Student: The target is the ribonuclease VapC from a Desantisbacteria bacterium: MIVLDTSVIIKWFIEEENTPLAVEFQDVHIKGKEKIVVPELLFYEVVNVLATKTTLAQTEAKEAIDFLFGLELETHSLGFEEFILSLKFSYQYKVTVYDAAYLALAKMLGCKFVTADKKFFEKVKELKNVECLGKN

The starting design is a 76-residue minibinder: SSLLDEKMRAIDEFIATVRLRFPKKTLKRALKFLKEAKAEGDEELVGAVLDFFFRFIPNVIKMAERRARDRGEPPQ

Co-folded model of the target and the binder:
Amino acid sequence: MIVLDTSVIIKWFIEEENTPLAVEFQDVHIKGKEKIVVPELLFYEVVNVLATKTTLAQTEAKEAIDFLFGLELETHSLGFEEFILSLKFSYQYKVTVYDAAYLALAKMLGCKFVTADKKFFEKVKELKNVECLGKN
Amino acid sequence: SSLLDEKMRAIDEFIATVRLRFPKKTLKRALKFLKEAKAEGDEELVGAVLDFFFRFIPNVIKMAERRARDRGEPPQ
Repeated sequence: MIVLDTSVIIKWFIEEENTPLAVEFQDVHIKGKEKIVVPELLFYEVVNVLATKTTLAQTEAKEAIDFLFGLELETHSLGFEEFILSLKFSYQYKVTVYDAAYLALAKMLGCKFVTADKKFFEKVKELKNVECLGKN
Repeated sequence: SSLLDEKMRAIDEFIATVRLRFPKKTLKRALKFLKEAKAEGDEELVGAVLDFFFRFIPNVIKMAERRARDRGEPPQ
């Protein structure tokens, strides 16, 4: 299993740098080879990008959201322990709790976390389970 | 086989109705994986990709099953 954040998943919807690498995670998911795991927060973040950062009509944004839910990513509701760990990471690395929530989820599950946010990665790269899309 | 071919035709018809480019590209890529898995006789991979399509477009798959039954073909 692997945790992806919005900076990776948004590349499925908006072609950007390293979109082909982000799409490889879709392919292994479709084939049943790898489980993609996300917090519920992901859906708020993606839907907000579609609504406020694109020129999609409402009906097109709905189609995109229908597609996202249809992928059936393994979705976690974060509890007290994940929030406390998110808070710890936020203070330790000077990152938002929103960014730290993905890191906390990956830590609690004992799996890898991939981000495409280079600034976030630079702050947390000492952690062994964090990778940046397009870097080794 | 013949039921799988009908499912693939139904999937292809559905993909043609998809308006957004990125969902359409993903679904086309998944159909390519299905075709390749069929050609190689990889039944486990065929099943996995069909499960993806069924969870995503269950009505289309059910319609393909109905069409195959109407022609006297065995269900899967």

Where do they meet?

Tutor: Mostly on the target's helices, where hydrophobic Phe13, Ile30, Phe67 and Leu71 lie among charged residues such as Asp27, Glu63 and the loop residue Glu72. The binder uses its second and third helices and loop residue Leu20. All structures and mutation effects here are computed, not measured.

Student: Is V18N/F33S/F52Y predicted to weaken or strengthen the association?

Tutor: Weaken it greatly, leaving no reliable pose. Binder Phe33 lies against target Asp27 and Lys31, and binder Phe52 against target Ile30 and Leu71; Val18 has no stable contact. Shrinking one ring and adding a hydroxyl to the other may spoil that packing, but the mutations aren't separated.

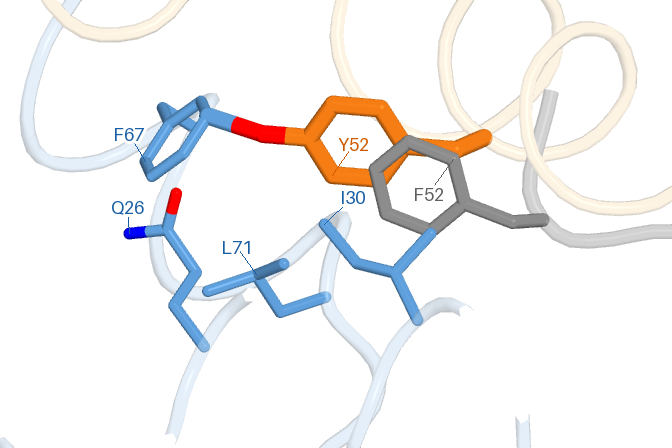
F52Y near target Ile30 and Leu71, with the old side chain gray, the new orange and target residues blue. Here and below, any dashes link polar atoms that lie close in one sampled model; a bond that most other predictions lack is treated as absent in the text.

Student: Should L20H/F22W/V49I strengthen or weaken the complex?

Tutor: Strengthen it, by prediction, so it becomes the template. Binder His20 trades leucine's broader packing for a hydrogen bond to target Glu63. The larger Trp22 keeps target Phe13, Ala64 and Phe67 and adds Glu60 and Glu63. Position 49 still only grazes target Ile30. Credit belongs to the set.

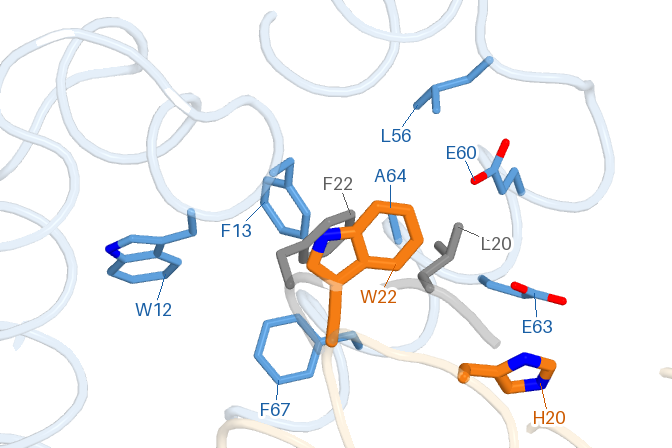
F22W and L20H near target Phe13, Glu63 and Phe67.

Student: Is H20R/F56Y/V60I a stronger or weaker predicted binder than the template?

Tutor: Weaker. Binder Arg20 swaps the hydrogen bond to target Glu63 for a salt bridge with Glu60, and Tyr56 loses phenylalanine's contact with target Leu71. Either could matter; binder position 60 makes no lasting contact.

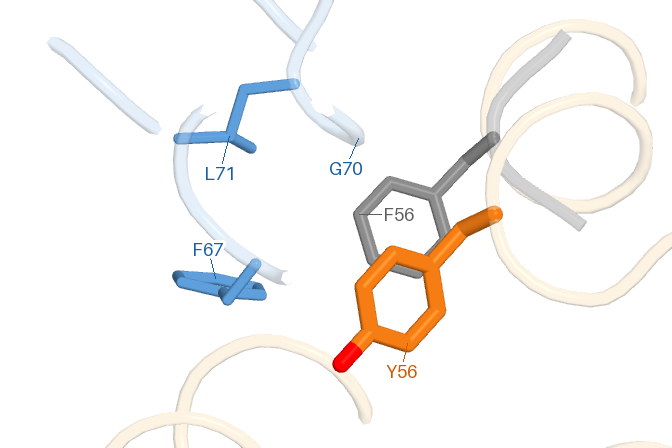
F56Y beside target Phe67, Gly70 and Leu71.

Student: What does P23I/R29M/F56D do to the modelled grip?

Tutor: Loosens it sharply, with no dependable pose. Methionine cannot reproduce binder Arg29's salt bridge with target Asp27, and aspartate puts charge where binder Phe56 covers target Phe67 and Leu71. Binder Pro23, also against target Phe67, changes too, so blame is uncertain.

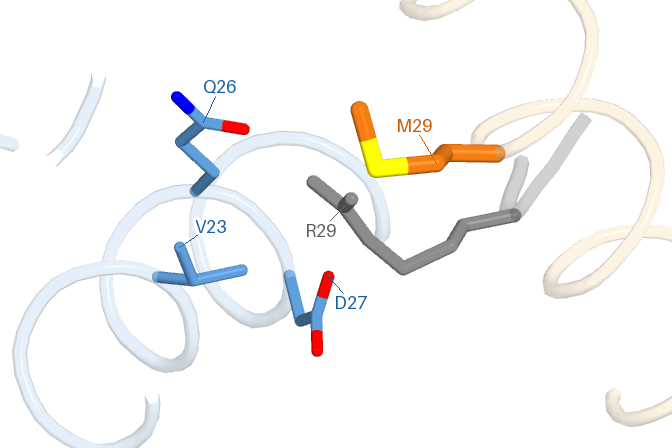
R29M overlaid on the earlier pose, near target Val23, Gln26 and Asp27.

Student: Does T26Q/R29N/F52I weaken or strengthen the computed association?

Tutor: Weakens it greatly; the placement becomes uncertain. Binder Thr26 and Arg29 both hydrogen-bond to target Gln26. The replacements change their reach and remove a charge, while binder position 52 loses its ring. Any of these could contribute.

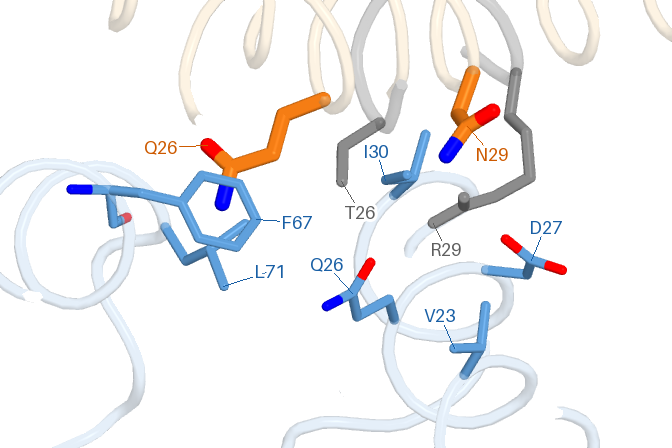
T26Q and R29N overlaid on the earlier pose, near target Gln26 and Asp27.

Student: Is A30R expected to strengthen or weaken the complex?

Tutor: Weaken it severely, with no trustworthy pose. Binder Ala30 sits against target Ile30, where a long, charged side chain probably cannot fit.

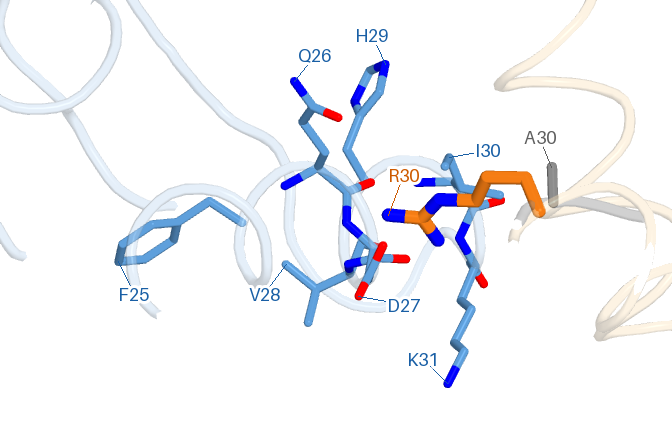
A30R overlaid on the earlier pose, near target Ile30.

Student: Is R29F a stronger or weaker binder in the model?

Tutor: Far weaker, and its pose is unreliable. Phenylalanine offers neither binder Arg29's hydrogen bond to target Gln26 nor its salt bridge with Asp27. This lone change suggests the arginine's polar end matters.

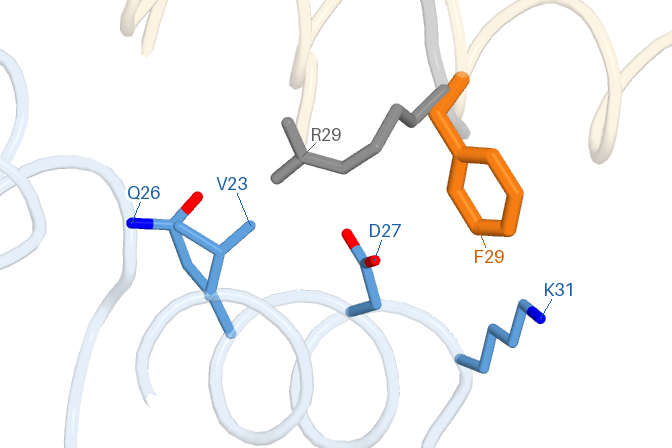
R29F near target Gln26 and Asp27.

Student: Does F52W loosen or tighten the predicted grip?

Tutor: Tightens it greatly, giving a new template. The binder's larger ring keeps target Ile30 and exchanges Leu71 for His29. Elsewhere, binder Arg29 reaches target Val23, and binder Asn59 hydrogen-bonds to target Glu72 and the Gly70 backbone. Some of the gain may come from this resettling.

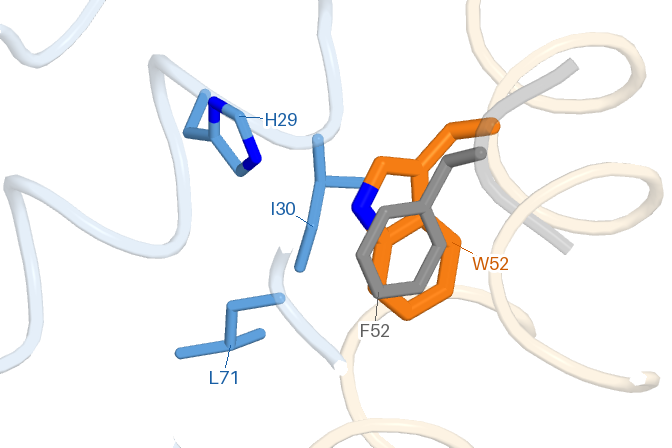
F52W beside target His29, Ile30 and Leu71.

Student: How does L45I/F56Y/R66M affect the predicted association?

Tutor: Weakens it greatly, with no convincing pose. The mutations alter binder Leu45's packing against target Lys31, add a hydroxyl to binder Phe56 near target Leu71, and remove binder Arg66's salt bridge with target Asp66. None is isolated.

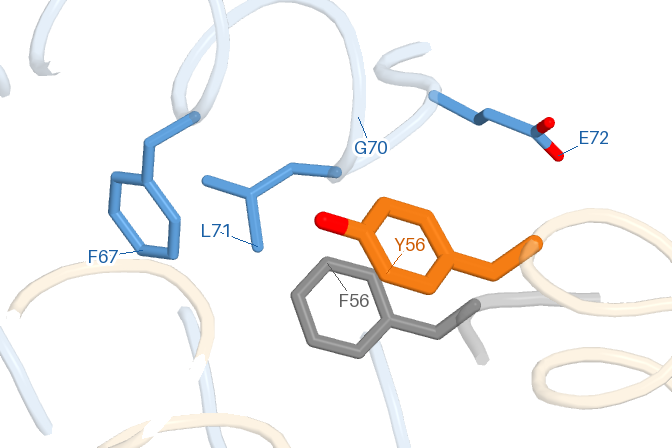
F56Y near target Phe67, Gly70, Leu71 and Glu72.

Student: Does R21M strengthen or weaken the modelled complex?

Tutor: Weakens it. Binder Arg21 only brushes target Leu56, and methionine holds no contact, which explains little. Losing positive charge near an acidic surface is one possibility.

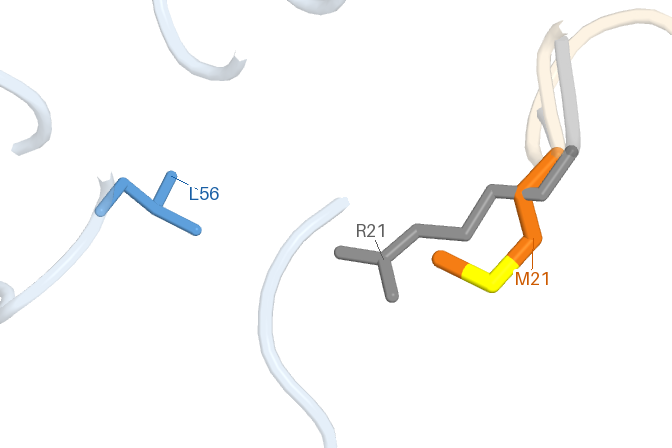
R21M near target Leu56.

Student: Is R29I/R55I/M63W expected to bind more strongly or more weakly than the template?

Tutor: Far more weakly, without a credible pose. The binder gives up salt bridges from Arg29 to target Asp27 and from Arg55 to target Glu72. Tryptophan may also crowd target Asp66 and Phe67, where binder Met63 rests.

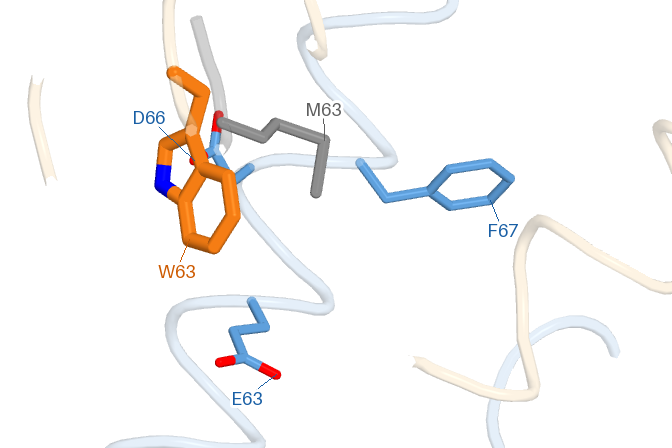
M63W overlaid on the earlier pose, near target Glu63, Asp66 and Phe67.

Student: What happens to the computed grip with H20R/P23L/F33Y?

Tutor: It loosens greatly. Binder Arg20 forms salt bridges with target Glu60 and Glu63, Tyr33 adds a hydrogen bond to target Asp27, and Leu23 keeps touching target Phe67. Yet binder Asn59 loses both hydrogen bonds, so local gains may come at the expense of the wider fit.

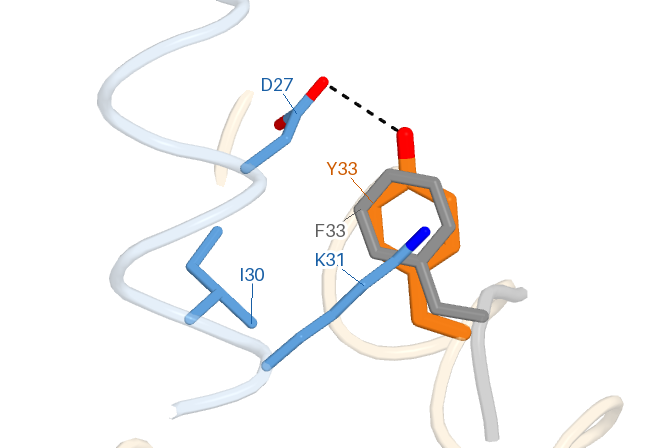
F33Y beside target Asp27, Ile30 and Lys31.

Student: Does H20M/R29Y/M63K weaken or strengthen the modelled association?

Tutor: Weakens it greatly, and no pose is secure. Binder His20's hydrogen bond to target Glu63 and Arg29's salt bridge with target Asp27 become impossible, while lysine brings charge beside target Phe67. Replacing Arg29 might alone suffice.

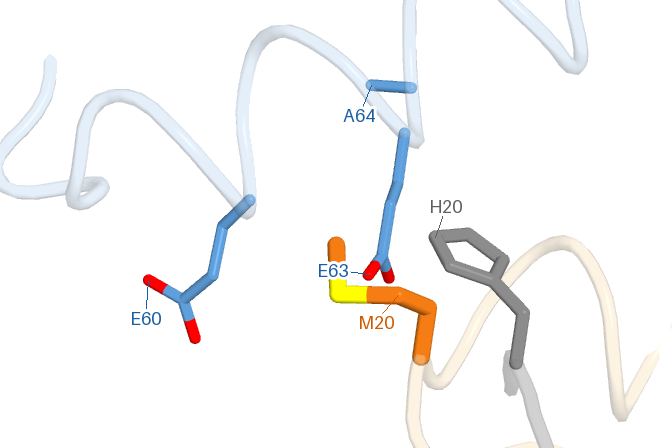
H20M near target Glu60, Glu63 and Ala64.

Student: Is R55L predicted to strengthen or weaken the complex?

Tutor: Weaken it drastically, leaving the pose in doubt. Leucine cannot replace binder Arg55's salt bridge with target Glu72, suggesting that this pair helps anchor the third helix.

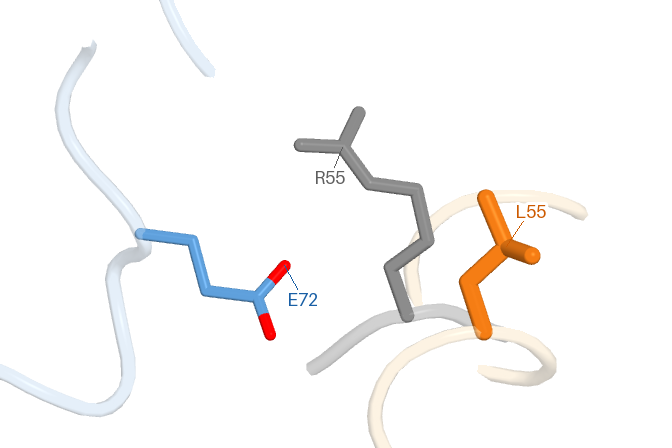
R55L overlaid on the earlier pose, near target Glu72.

Student: Is P23A/W52F/D70E a stronger or weaker predicted binder?

Tutor: Stronger, and it becomes the template. Binder Phe52 touches target His29, Ile30 and Leu71, while Asn59's hydrogen bonds survive without tryptophan. Binder Ala23 only skims target Phe67, and Glu70 keeps the salt bridge with target Lys62. Binder His20 loses a hydrogen bond to target Glu63 but reaches Phe67, and binder Phe33 reaches target Ile30. Perhaps the helices settle better; the reversion alone isn't tested in this setting.

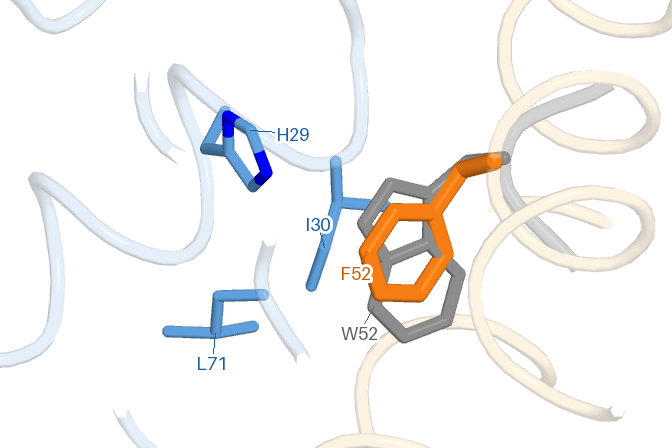
W52F beside target His29, Ile30 and Leu71.

Student: Should N59R/M63E/E65A loosen or tighten the grip?

Tutor: Loosen it greatly, the model predicts. Binder Arg59 pairs with target Glu72 but loses the hydrogen bond to target Gly70's backbone. Binder Glu63 leaves target Phe67 and probably repels target Asp66. Salt bridges from binder Arg66 and Glu70 also vanish. Binder position 65 has no steady contact.

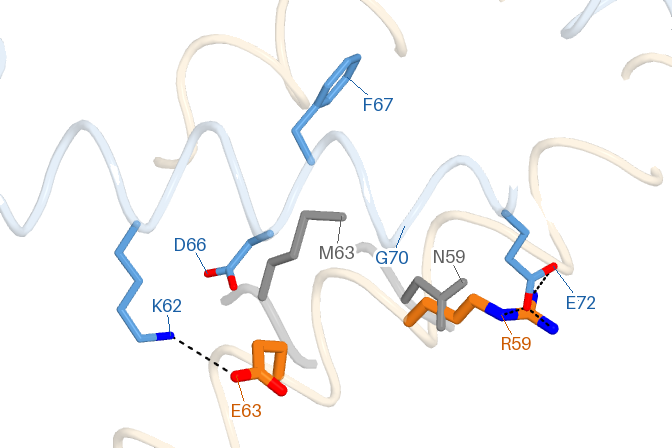
N59R and M63E near target Asp66, Phe67, Gly70 and Glu72.

Student: Does N59F weaken or strengthen the predicted association?

Tutor: Weakens it. The binder's new ring lies against target Gly70 and Glu72 but cannot hydrogen-bond as asparagine does. Packing apparently doesn't compensate.

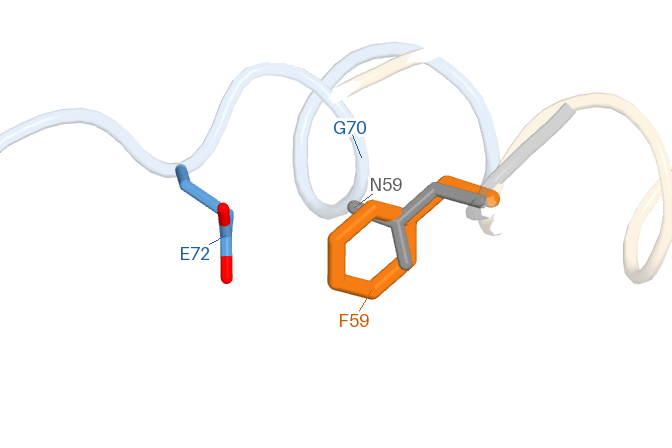
N59F beside target Gly70 and Glu72.

Student: Does A23I/F33M/R55F strengthen or weaken the computed complex?

Tutor: Weakens it greatly. Binder Ile23 packs against target Phe67, while binder His20 and Met63 lose that contact. Binder Met33 keeps phenylalanine's partners. Binder Phe55 touches target Leu71 and Glu72 without a salt bridge, a likely cost given R55L.

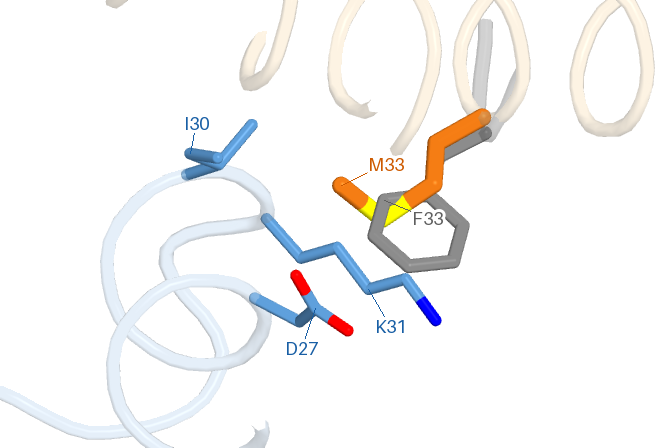
F33M beside target Asp27, Ile30 and Lys31.

Student: Is M63H a stronger or weaker binder by prediction?

Tutor: Weaker. Binder His63 hydrogen-bonds to target Asp66 but gives up methionine's contact with target Phe67, and binder Arg55 loses its salt bridge. Flexible, hydrophobic methionine seems better suited here.

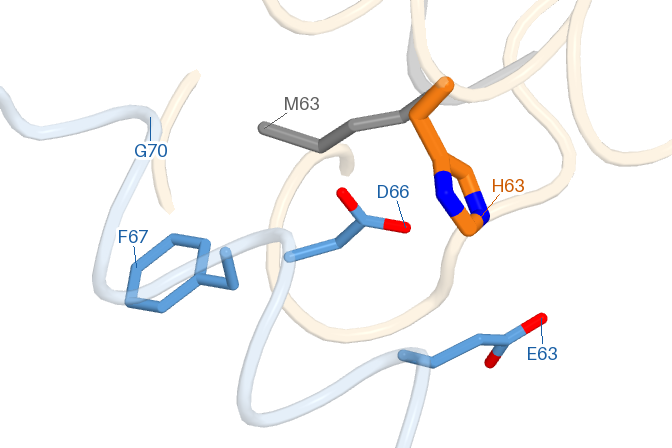
M63H near target Glu63, Asp66 and Phe67.

Student: Which design comes out best?

Tutor: The one carrying L20H/F22W/P23A/V49I/D70E, with a confident interface and much stronger predicted binding than the start: SSLLDEKMRAIDEFIATVRHRWAKKTLKRALKFLKEAKAEGDEELVGAILDFFFRFIPNVIKMAERRARERGEPPQ

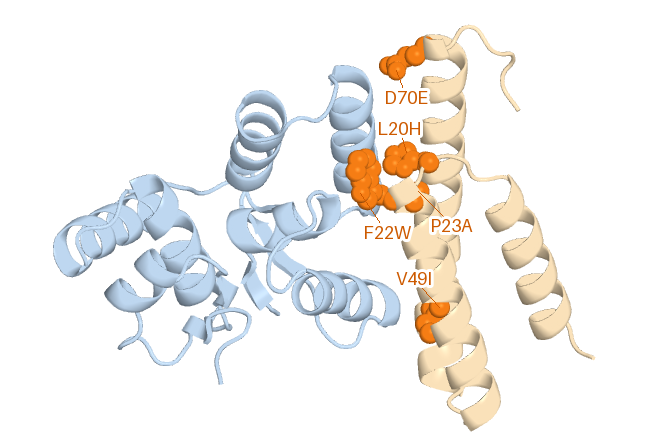
The final complex, with the target pale blue, the binder pale orange and side chains differing from the start as orange spheres.

Student: What does this target want from a binder?

Tutor: The predictions favor hydrophobic packing bordered by well-placed polar contacts. Binder Trp22, Phe56 and Met63 surround target Phe67, while binder Phe33, a small Ala30 and phenylalanine or tryptophan at 52 cover target Ile30.

Around these, they favor binder Arg29 facing target Asp27, binder Arg55 facing target Glu72, and binder Asn59 hydrogen-bonding to target Gly70 and Glu72. Single mutations support those three, along with Arg21, Ala30 and Met63; His20, Trp22, Ala23, Ile49 and Glu70 are supported only in combination.

They argue against a long, charged side chain at binder position 30, hydrophobic replacements for those arginines or Asn59, and polar replacements for Met63. A new hydrogen bond or salt bridge is no guarantee of improvement when contacts elsewhere are lost.